# Nanobody replacements at the interface with a CARD domain-containing protein

The starting design was a 121-residue nanobody (VHH) that could not be placed with confidence anywhere on its target, a CARD domain-containing protein from Characiphysae. Every structure and binding outcome here came from computation, and nothing was measured.

Target sequence, possibly a single domain of the protein: MVSVLLLKYLEELGKKEMDKFKWFLGVTFVDKYRVELIQRVRLVDPIADDLKPLIGDEKYANIRSSRTSQDKMRVLYSFLSGGATIKEKFYESLLKNELYLVKDLAG

Starting binder sequence: QVQLQESGGGLVQAGGSLRLSCAASGTSNSLSMTGWYRQAPGKEREFVAAISDVGYTLYADSVKGRFTISRDNAKNTVYLQMNSLKPEDTAVYYCAVMFLFLRDLTIEGYWGQGTQVTVSS

A model of the two together, with the target as the first chain:
């Protein structure tokens, strides 16, 4: 059996497939780096602001009222089990608010 | 430097099963997903299923409930179990791996050579 290496850019798959791929990796990222993100994210309130339309006022207030950034992140993560849409928005908010941290986790 | 080795294609009767295998490896500085695309004669390549580094799965609607993607971390191998096969599943199945390199947010993809799956009536 012959091993074959084929290099292709994602633009060959079209915009719809690119969006699926970005969504899938975003969801994977927030679960893979849960421990590091809880420990290192500092701008939790801006991230909670971005998530508020999806999580609603009560969950938003629970994040904001937590004392440390780590506790805020633990509360935020407790809401992510509700679905991939929330995880996707969280990943997008991380890119917006904590871009250097996201890049640094890549090493 | 990525190497993909596919196996498991063949000819099968409708209602039958096949299991495809794909061995793939990624870099330490990336997120990856590994999966399967298929291309029937005269059609565009379409997504079938994928599995991430941490076990998240995604399926095309046309294969949900019939196909199962899984990962054996000890062998660095991704499997596609295809059950209840239909003639419309006939295609060349390509293993694919896609990496997101988080440092510069670039994406690279690699395709296998493809394996023929033929489902007869």
């Amino acid at each position: 059996m012959v091993s074959v290496l084929l290099l292709k850019y994602l633009e060959e798959l079209g915009k719809k497939e690119m969006d699926k791929f970005k969504w899938f990796l975003g969801v994977t990222f927030v679960d893979k780096y849960r421990v590091e993100l809880i420990q290192r994210v500092r701008l939790v309130d801006p991230i909670a602001d971005d998530l508020k339309p999806l999580i609603g006022d009560e969950k938003y207030a629970n994040i904001r009222s937590s004392r440390t950034s780590q506790d805020k992140m633990r509360v935020l993560y407790s809401f992510l089990s509700g679905g991939a849409t929330i995880k996707e928005k969280f990943y997008e908010s991380l890119l917006k608010n904590e871009l250097y941290l996201v890049k640094d986790l890549a090493g | 430097q990525v190497q993909l080795q596919e196996s498991g294609g063949g000819l099968v009767q409708a209602g039958g099963s096949l299991r495809l295998s794909c061995a793939a490896s990624g870099t330490s500085n990336s997120l990856s997903m590994t999966g399967w695309y298929r291309q029937a004669p005269g059609k565009e390549r379409e997504f079938v299923a994928a599995i991430s580094d941490v076990g998240y799965t995604l399926y095309a609607d046309s294969v949900k409930g019939r196909f199962t993607i899984s990962r054996d971390n000890a062998k660095n191998t991704v499997y596609l179990q295809m059950n209840s096969l239909k003639p419309e599943d006939t295609a060349v199945y390509y293993c694919a791996v896609m990496f997101l390199f988080l440092r510069d947010l670039t994406i690279e993809g690699y395709w296998g050579q493809g394996t023929q799956v033929t489902v007869s009536s």

Residues are numbered sequentially along each chain, not by an antibody scheme. Each mutant was made from the parent, meaning the best design up to that point, and all replacements were in the binder.

## The CDR2 and CDR3 loops

The predicted binding call for Y56F and L58G in CDR2, together with G109L in CDR3, was a loss. The replacements removed a hydroxyl, stripped away one leucine side chain and added another. Neither parent nor mutant had a reliable placement, so no contacts could explain the result, and the starting design remained the parent.

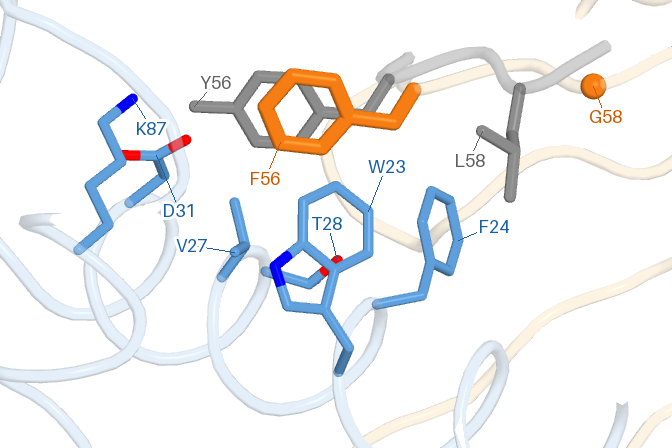
Y56F and L58G near target W23, F24, V27 and D31, with old side chains in gray, new ones in orange and target residues in blue. Only one of the repeated predictions is pictured each time, with dashes for its possible hydrogen bonds; only those that persist from model to model count as bonds in the text.

With L100F in CDR3, the binder's predicted affinity rose sharply. The leucine parent had no settled position, whereas the mutant docked with F100 against target L6, F21 and L25. The broader aromatic ring probably filled this hydrophobic patch well enough to anchor the loop. L100F was carried forward.

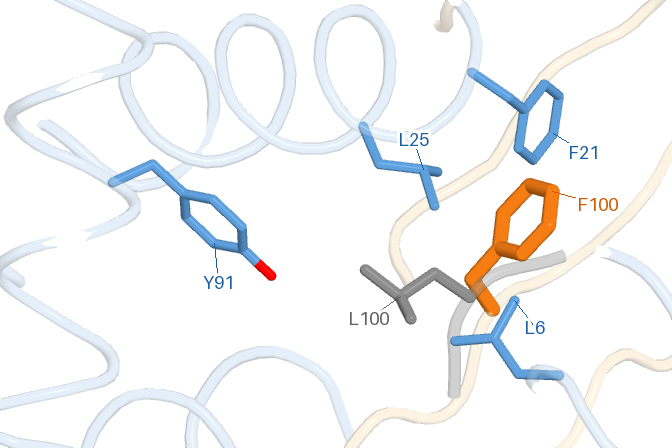
L100F among target L6, F21, L25 and Y91.

T106N in CDR3 left the modelled hold on the target about as it was. Threonine and asparagine both only skimmed target S3, V4, L5 and L6, which suggested that either small polar side chain would serve. The parent kept T106.

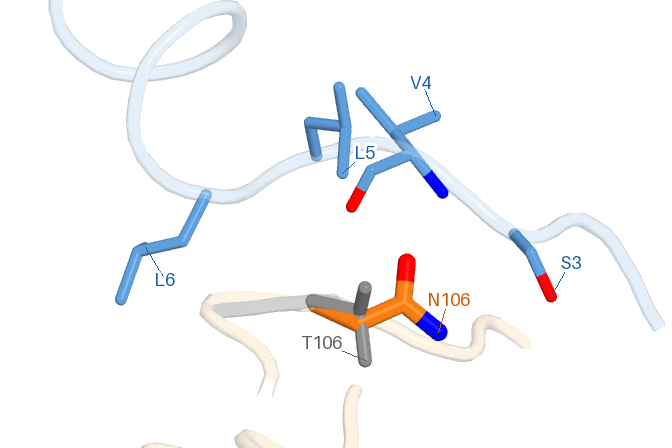
T106N beside target S3, V4, L5 and L6.

D53E in CDR2 was predicted to leave the nanobody binding far less tightly. Binder D53 had rested against target K32 and formed a salt bridge with it, but the glutamate mutant could not be reliably docked. Since the charge was unchanged, the extra methylene probably spoiled the fit. D53 stayed.

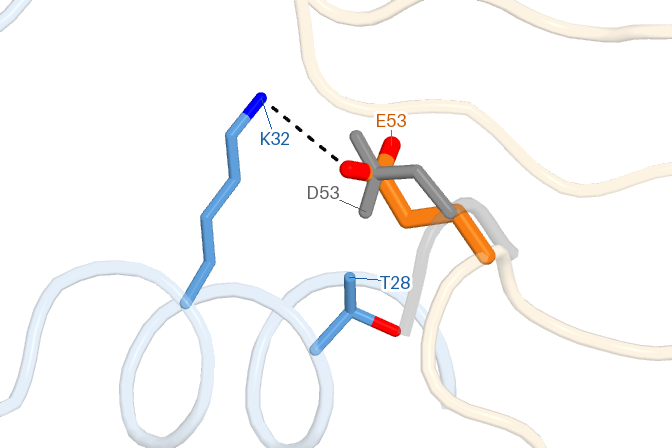
D53E with target T28 and K32.

Once F101R, E108L and G109A were made in CDR3, the modelled grip was looser than the parent's. R101 settled against target G107, where phenylalanine had only grazed A106 and G107. However, L108 lost the glutamate's contacts with target M1 and S3, and A109 lacked the glycine's backbone hydrogen bond to target V2. Backbone bonds from binder L105 to target L6 and from binder I107 to target V4 also disappeared. CDR3 had apparently peeled away from the target's N-terminal strand, although no single replacement could be blamed. None was kept.

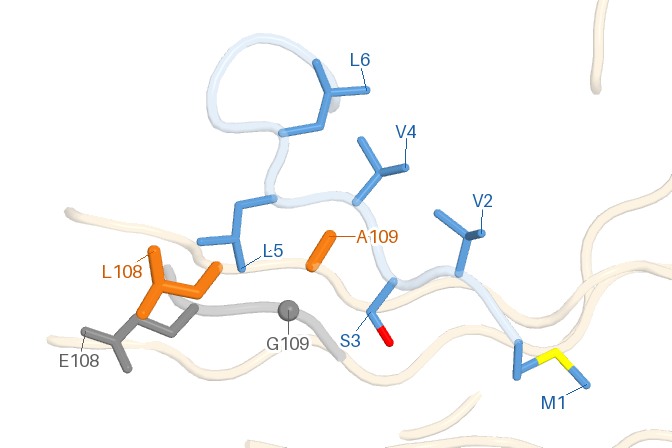
E108L and G109A along target residues M1 to L6.

Given L105R in CDR3, the mutant was expected to fall far short of the parent in binding. L105 had made a backbone hydrogen bond with target L6, and with arginine the whole binder lost its defined placement. A long, positive side chain may have been hard to accommodate near target L6 and K103. The parent was unchanged.

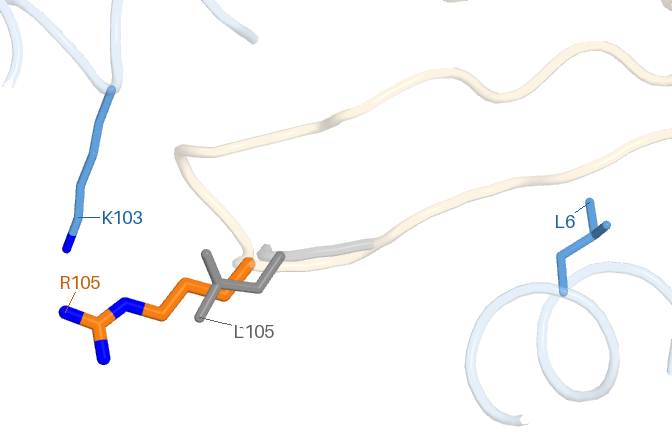
L105R near target L6 and K103.

For Y56V in CDR2 with F100Y and E108D in CDR3, the computed binding call was a large loss. In the parent, Y56 lay against target F24, V27, T28 and D31 and hydrogen-bonded to D31 and K87, F100 occupied the hydrophobic patch, and E108 met target M1 and S3. The mutant had no dependable placement and was dropped. Removing a ring, burying a hydroxyl or shortening an acidic side chain could each have contributed.

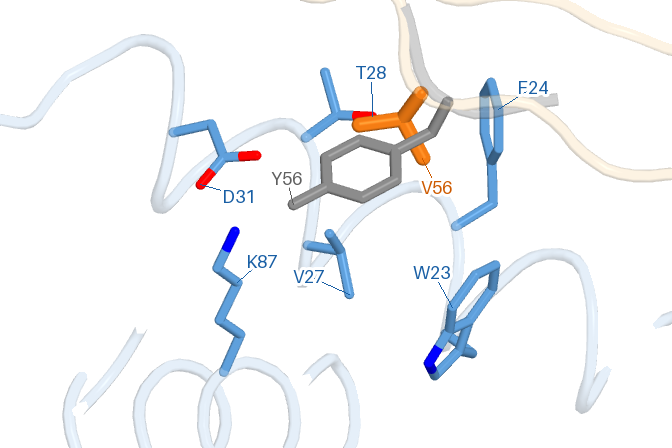
Y56V facing target F24, V27, T28, D31 and K87.

When the binder carried D104Y in CDR3, its predicted affinity rose. Tyrosine, like aspartate, only brushed target L5, so local contacts did not explain the gain. Elsewhere, binder N29 gained a backbone hydrogen bond to target K32, and binder L105 closed against target L6, suggesting an indirect effect on how the loops sat. D104Y joined the parent.

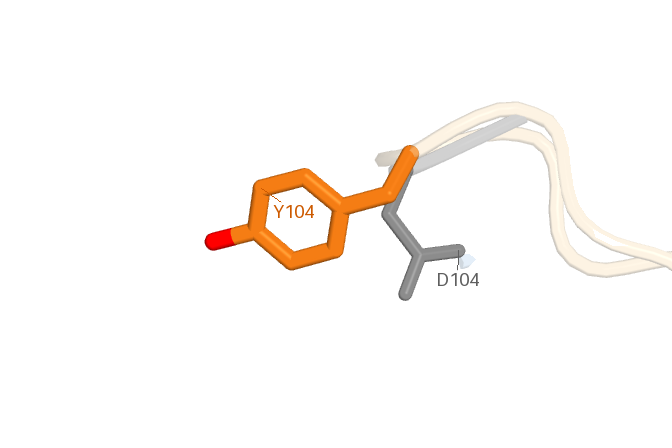
D104Y, with no target residue close enough to be drawn.

D53Y in CDR2 left the modelled hold much looser than the parent's. Tyrosine could not reproduce the aspartate's salt bridge to target K32, and no trustworthy complex emerged. Taken with the glutamate result, this suggested that the site needed a side chain both short and acidic. D53 was retained.

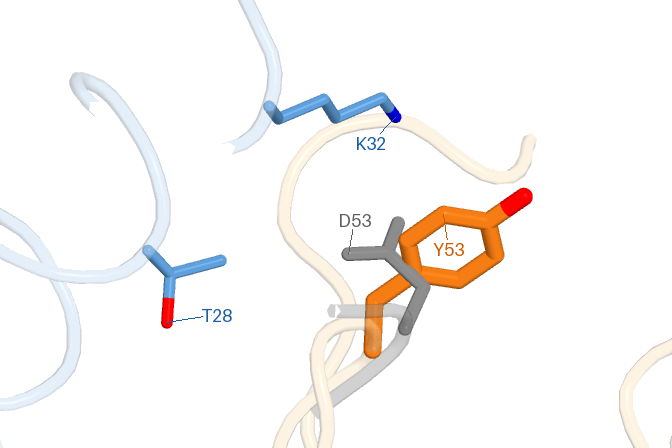
D53Y beside target T28 and K32.

## The target's terminal segments

G109A in CDR3 was predicted to make the nanobody bind more tightly. Alanine preserved the backbone hydrogen bond to target V2, while new contacts appeared between binder L58 and target F21 and between binder M98 and target Y9. Being less flexible than glycine, alanine may have steadied the strand pairing. It was carried forward, despite having earlier been part of a losing combination.

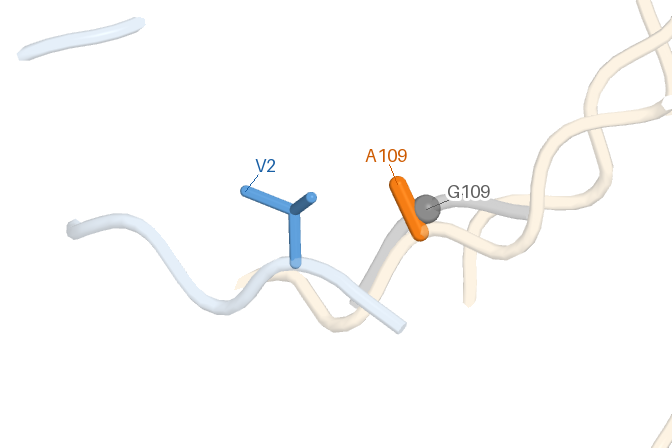
G109A next to target V2.

Once F101L was made in CDR3, the binder gripped more loosely than the parent in the prediction. Both side chains made only glancing contact with target A106 and G107, but the binder lost the N29 backbone bond to target K32 and the packing of L105 against target L6. Leucine may have supported the loop's shape less well. The replacement was discarded.

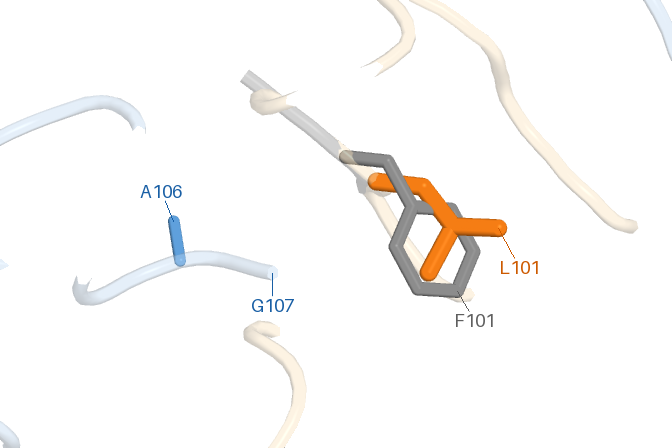
F101L near target A106 and G107.

## The target's helical face

Given N29S in CDR1, the mutant was expected to roughly equal the parent in binding. Serine kept the hydrogen bond to target K32, understandably for a bond made by the backbone. Binder L58 and M98 lost touch with target F21 and Y9, respectively, at no evident cost. The parent kept N29.

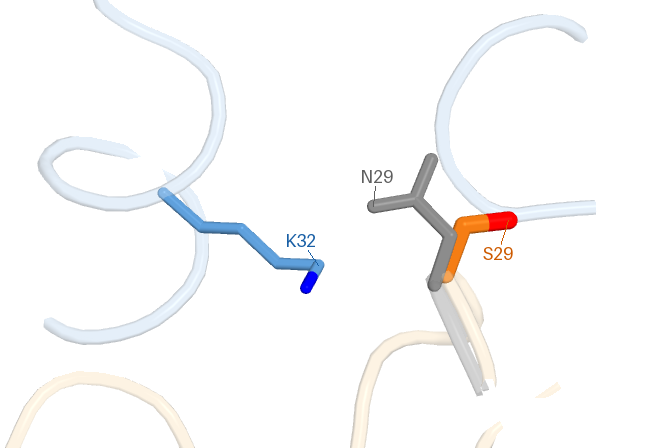
N29S beside target K32.

The predicted binding call for Y56V alone, in CDR2, was essentially no change. Valine retained hydrophobic contact with target W23, F24 and V27, but gave up the tyrosine's reach to T28 and D31 and its hydrogen bonds to D31 and K87. The binder's N29 bond to target K32 and M98 contact with target Y9 also went. The nonpolar contact apparently sufficed, which cast suspicion on F100Y or E108D in the earlier triple mutant, although that had a different parent. Y56 stayed.

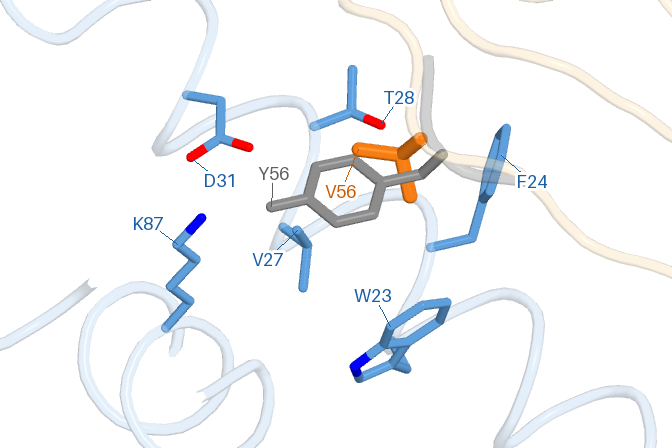
Y56V with target W23, F24, V27, T28, D31 and K87.

## The CDR3 and CDR1 contacts

With F101R, Y104R and L105G together in CDR3, predicted affinity rose. R101 lay against target G107 more closely than phenylalanine had, R104 had no lasting contact in place of the tyrosine's faint one with target L5, and G105 kept the backbone bond to target L6 without the leucine's packing. In CDR1, N29 gained a further hydrogen bond to target K32, and L31 reached target K32 and Y33. Binder M98 and I107 lost their packing against target Y9 and V4, respectively. The binder may have shifted toward the helical face, but the credit could not be divided. All three replacements were kept.

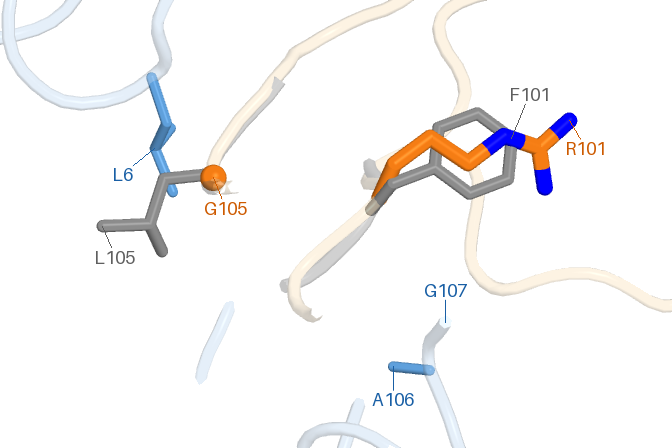
L105G and F101R with target L6, A106 and G107.

R101L, G105V and A109V in CDR3 left the computed hold far looser than the parent's. L101 lost the arginine's contact with target G107, and V105 lost the backbone bond to target L6. V109 merely grazed target S3 and V4 instead of bonding to V2. Further off, binder N29 lost a hydrogen bond to target K32, while L31 and Y56 parted from target A106 and W23, respectively. The branched valines may have crowded the strand pairing, though leucine at 101 had already been unfavorable alone. The set was rejected.

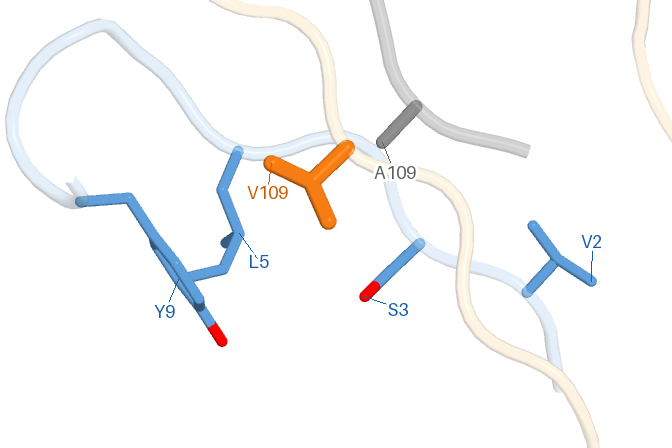
A109V near target V2, S3, L5 and Y9.

L31P in CDR1 was predicted to leave the nanobody binding much less tightly. Leucine had nestled among target L25, T28, F29, K32, Y33 and A106, whereas the proline mutant found no convincing position. Proline probably both underfilled this largely hydrophobic site and constrained the loop's backbone. L31 was retained.

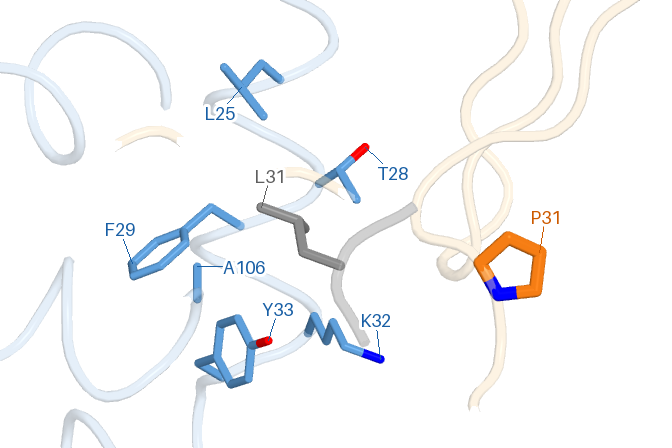
L31P, laid onto the parent's pose, among target L25, T28, F29, K32, Y33 and A106.

## The interface as a whole

The best design was the mutant that introduced F101R, Y104R and L105G. Relative to the start, it carried L100F, F101R, D104R, L105G and G109A. It was predicted to bind far better, with a confidently modelled interface.

Final binder sequence: QVQLQESGGGLVQAGGSLRLSCAASGTSNSLSMTGWYRQAPGKEREFVAAISDVGYTLYADSVKGRFTISRDNAKNTVYLQMNSLKPEDTAVYYCAVMFFRLRRGTIEAYWGQGTQVTVSS

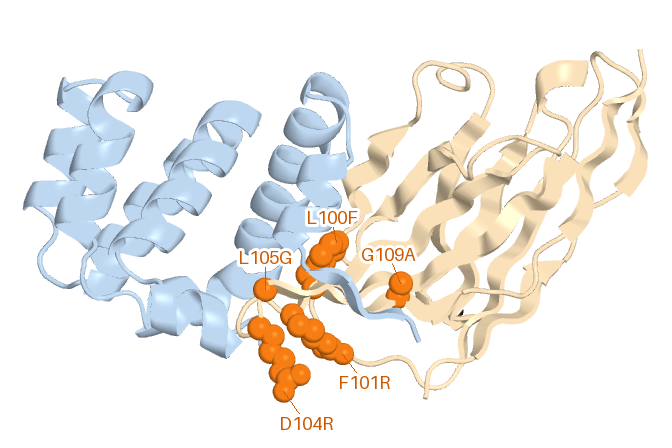
The final complex, with the target in pale blue, the binder in pale orange and side chains that differ from the start as orange spheres.

The predictions favored a binder with phenylalanine at 100 against target F21 and L25, leucine at 31 against the patch around target F29, and aspartate at 53 paired with target K32. Binder position 56 accepted tyrosine or valine over target W23, F24 and V27. Framework contacts, including salt bridges from binder D61 to target K16 and K20, were present but untested.

They also favored backbone pairing of binder 105, 107 and 109 with target L6, V4 and V2. Alanine suited 109, and leucine or glycine served at 105, while arginines at 101 and 104 were supported only in combination with G105. The replacements to avoid, by these predictions, were glutamate or tyrosine at 53, proline at 31, arginine at 105 and leucine at 100 or 101. Tyrosine at 100, valine at 105, larger residues at 109 and replacements of E108 appeared only in losing combinations, so their individual effects remained uncertain.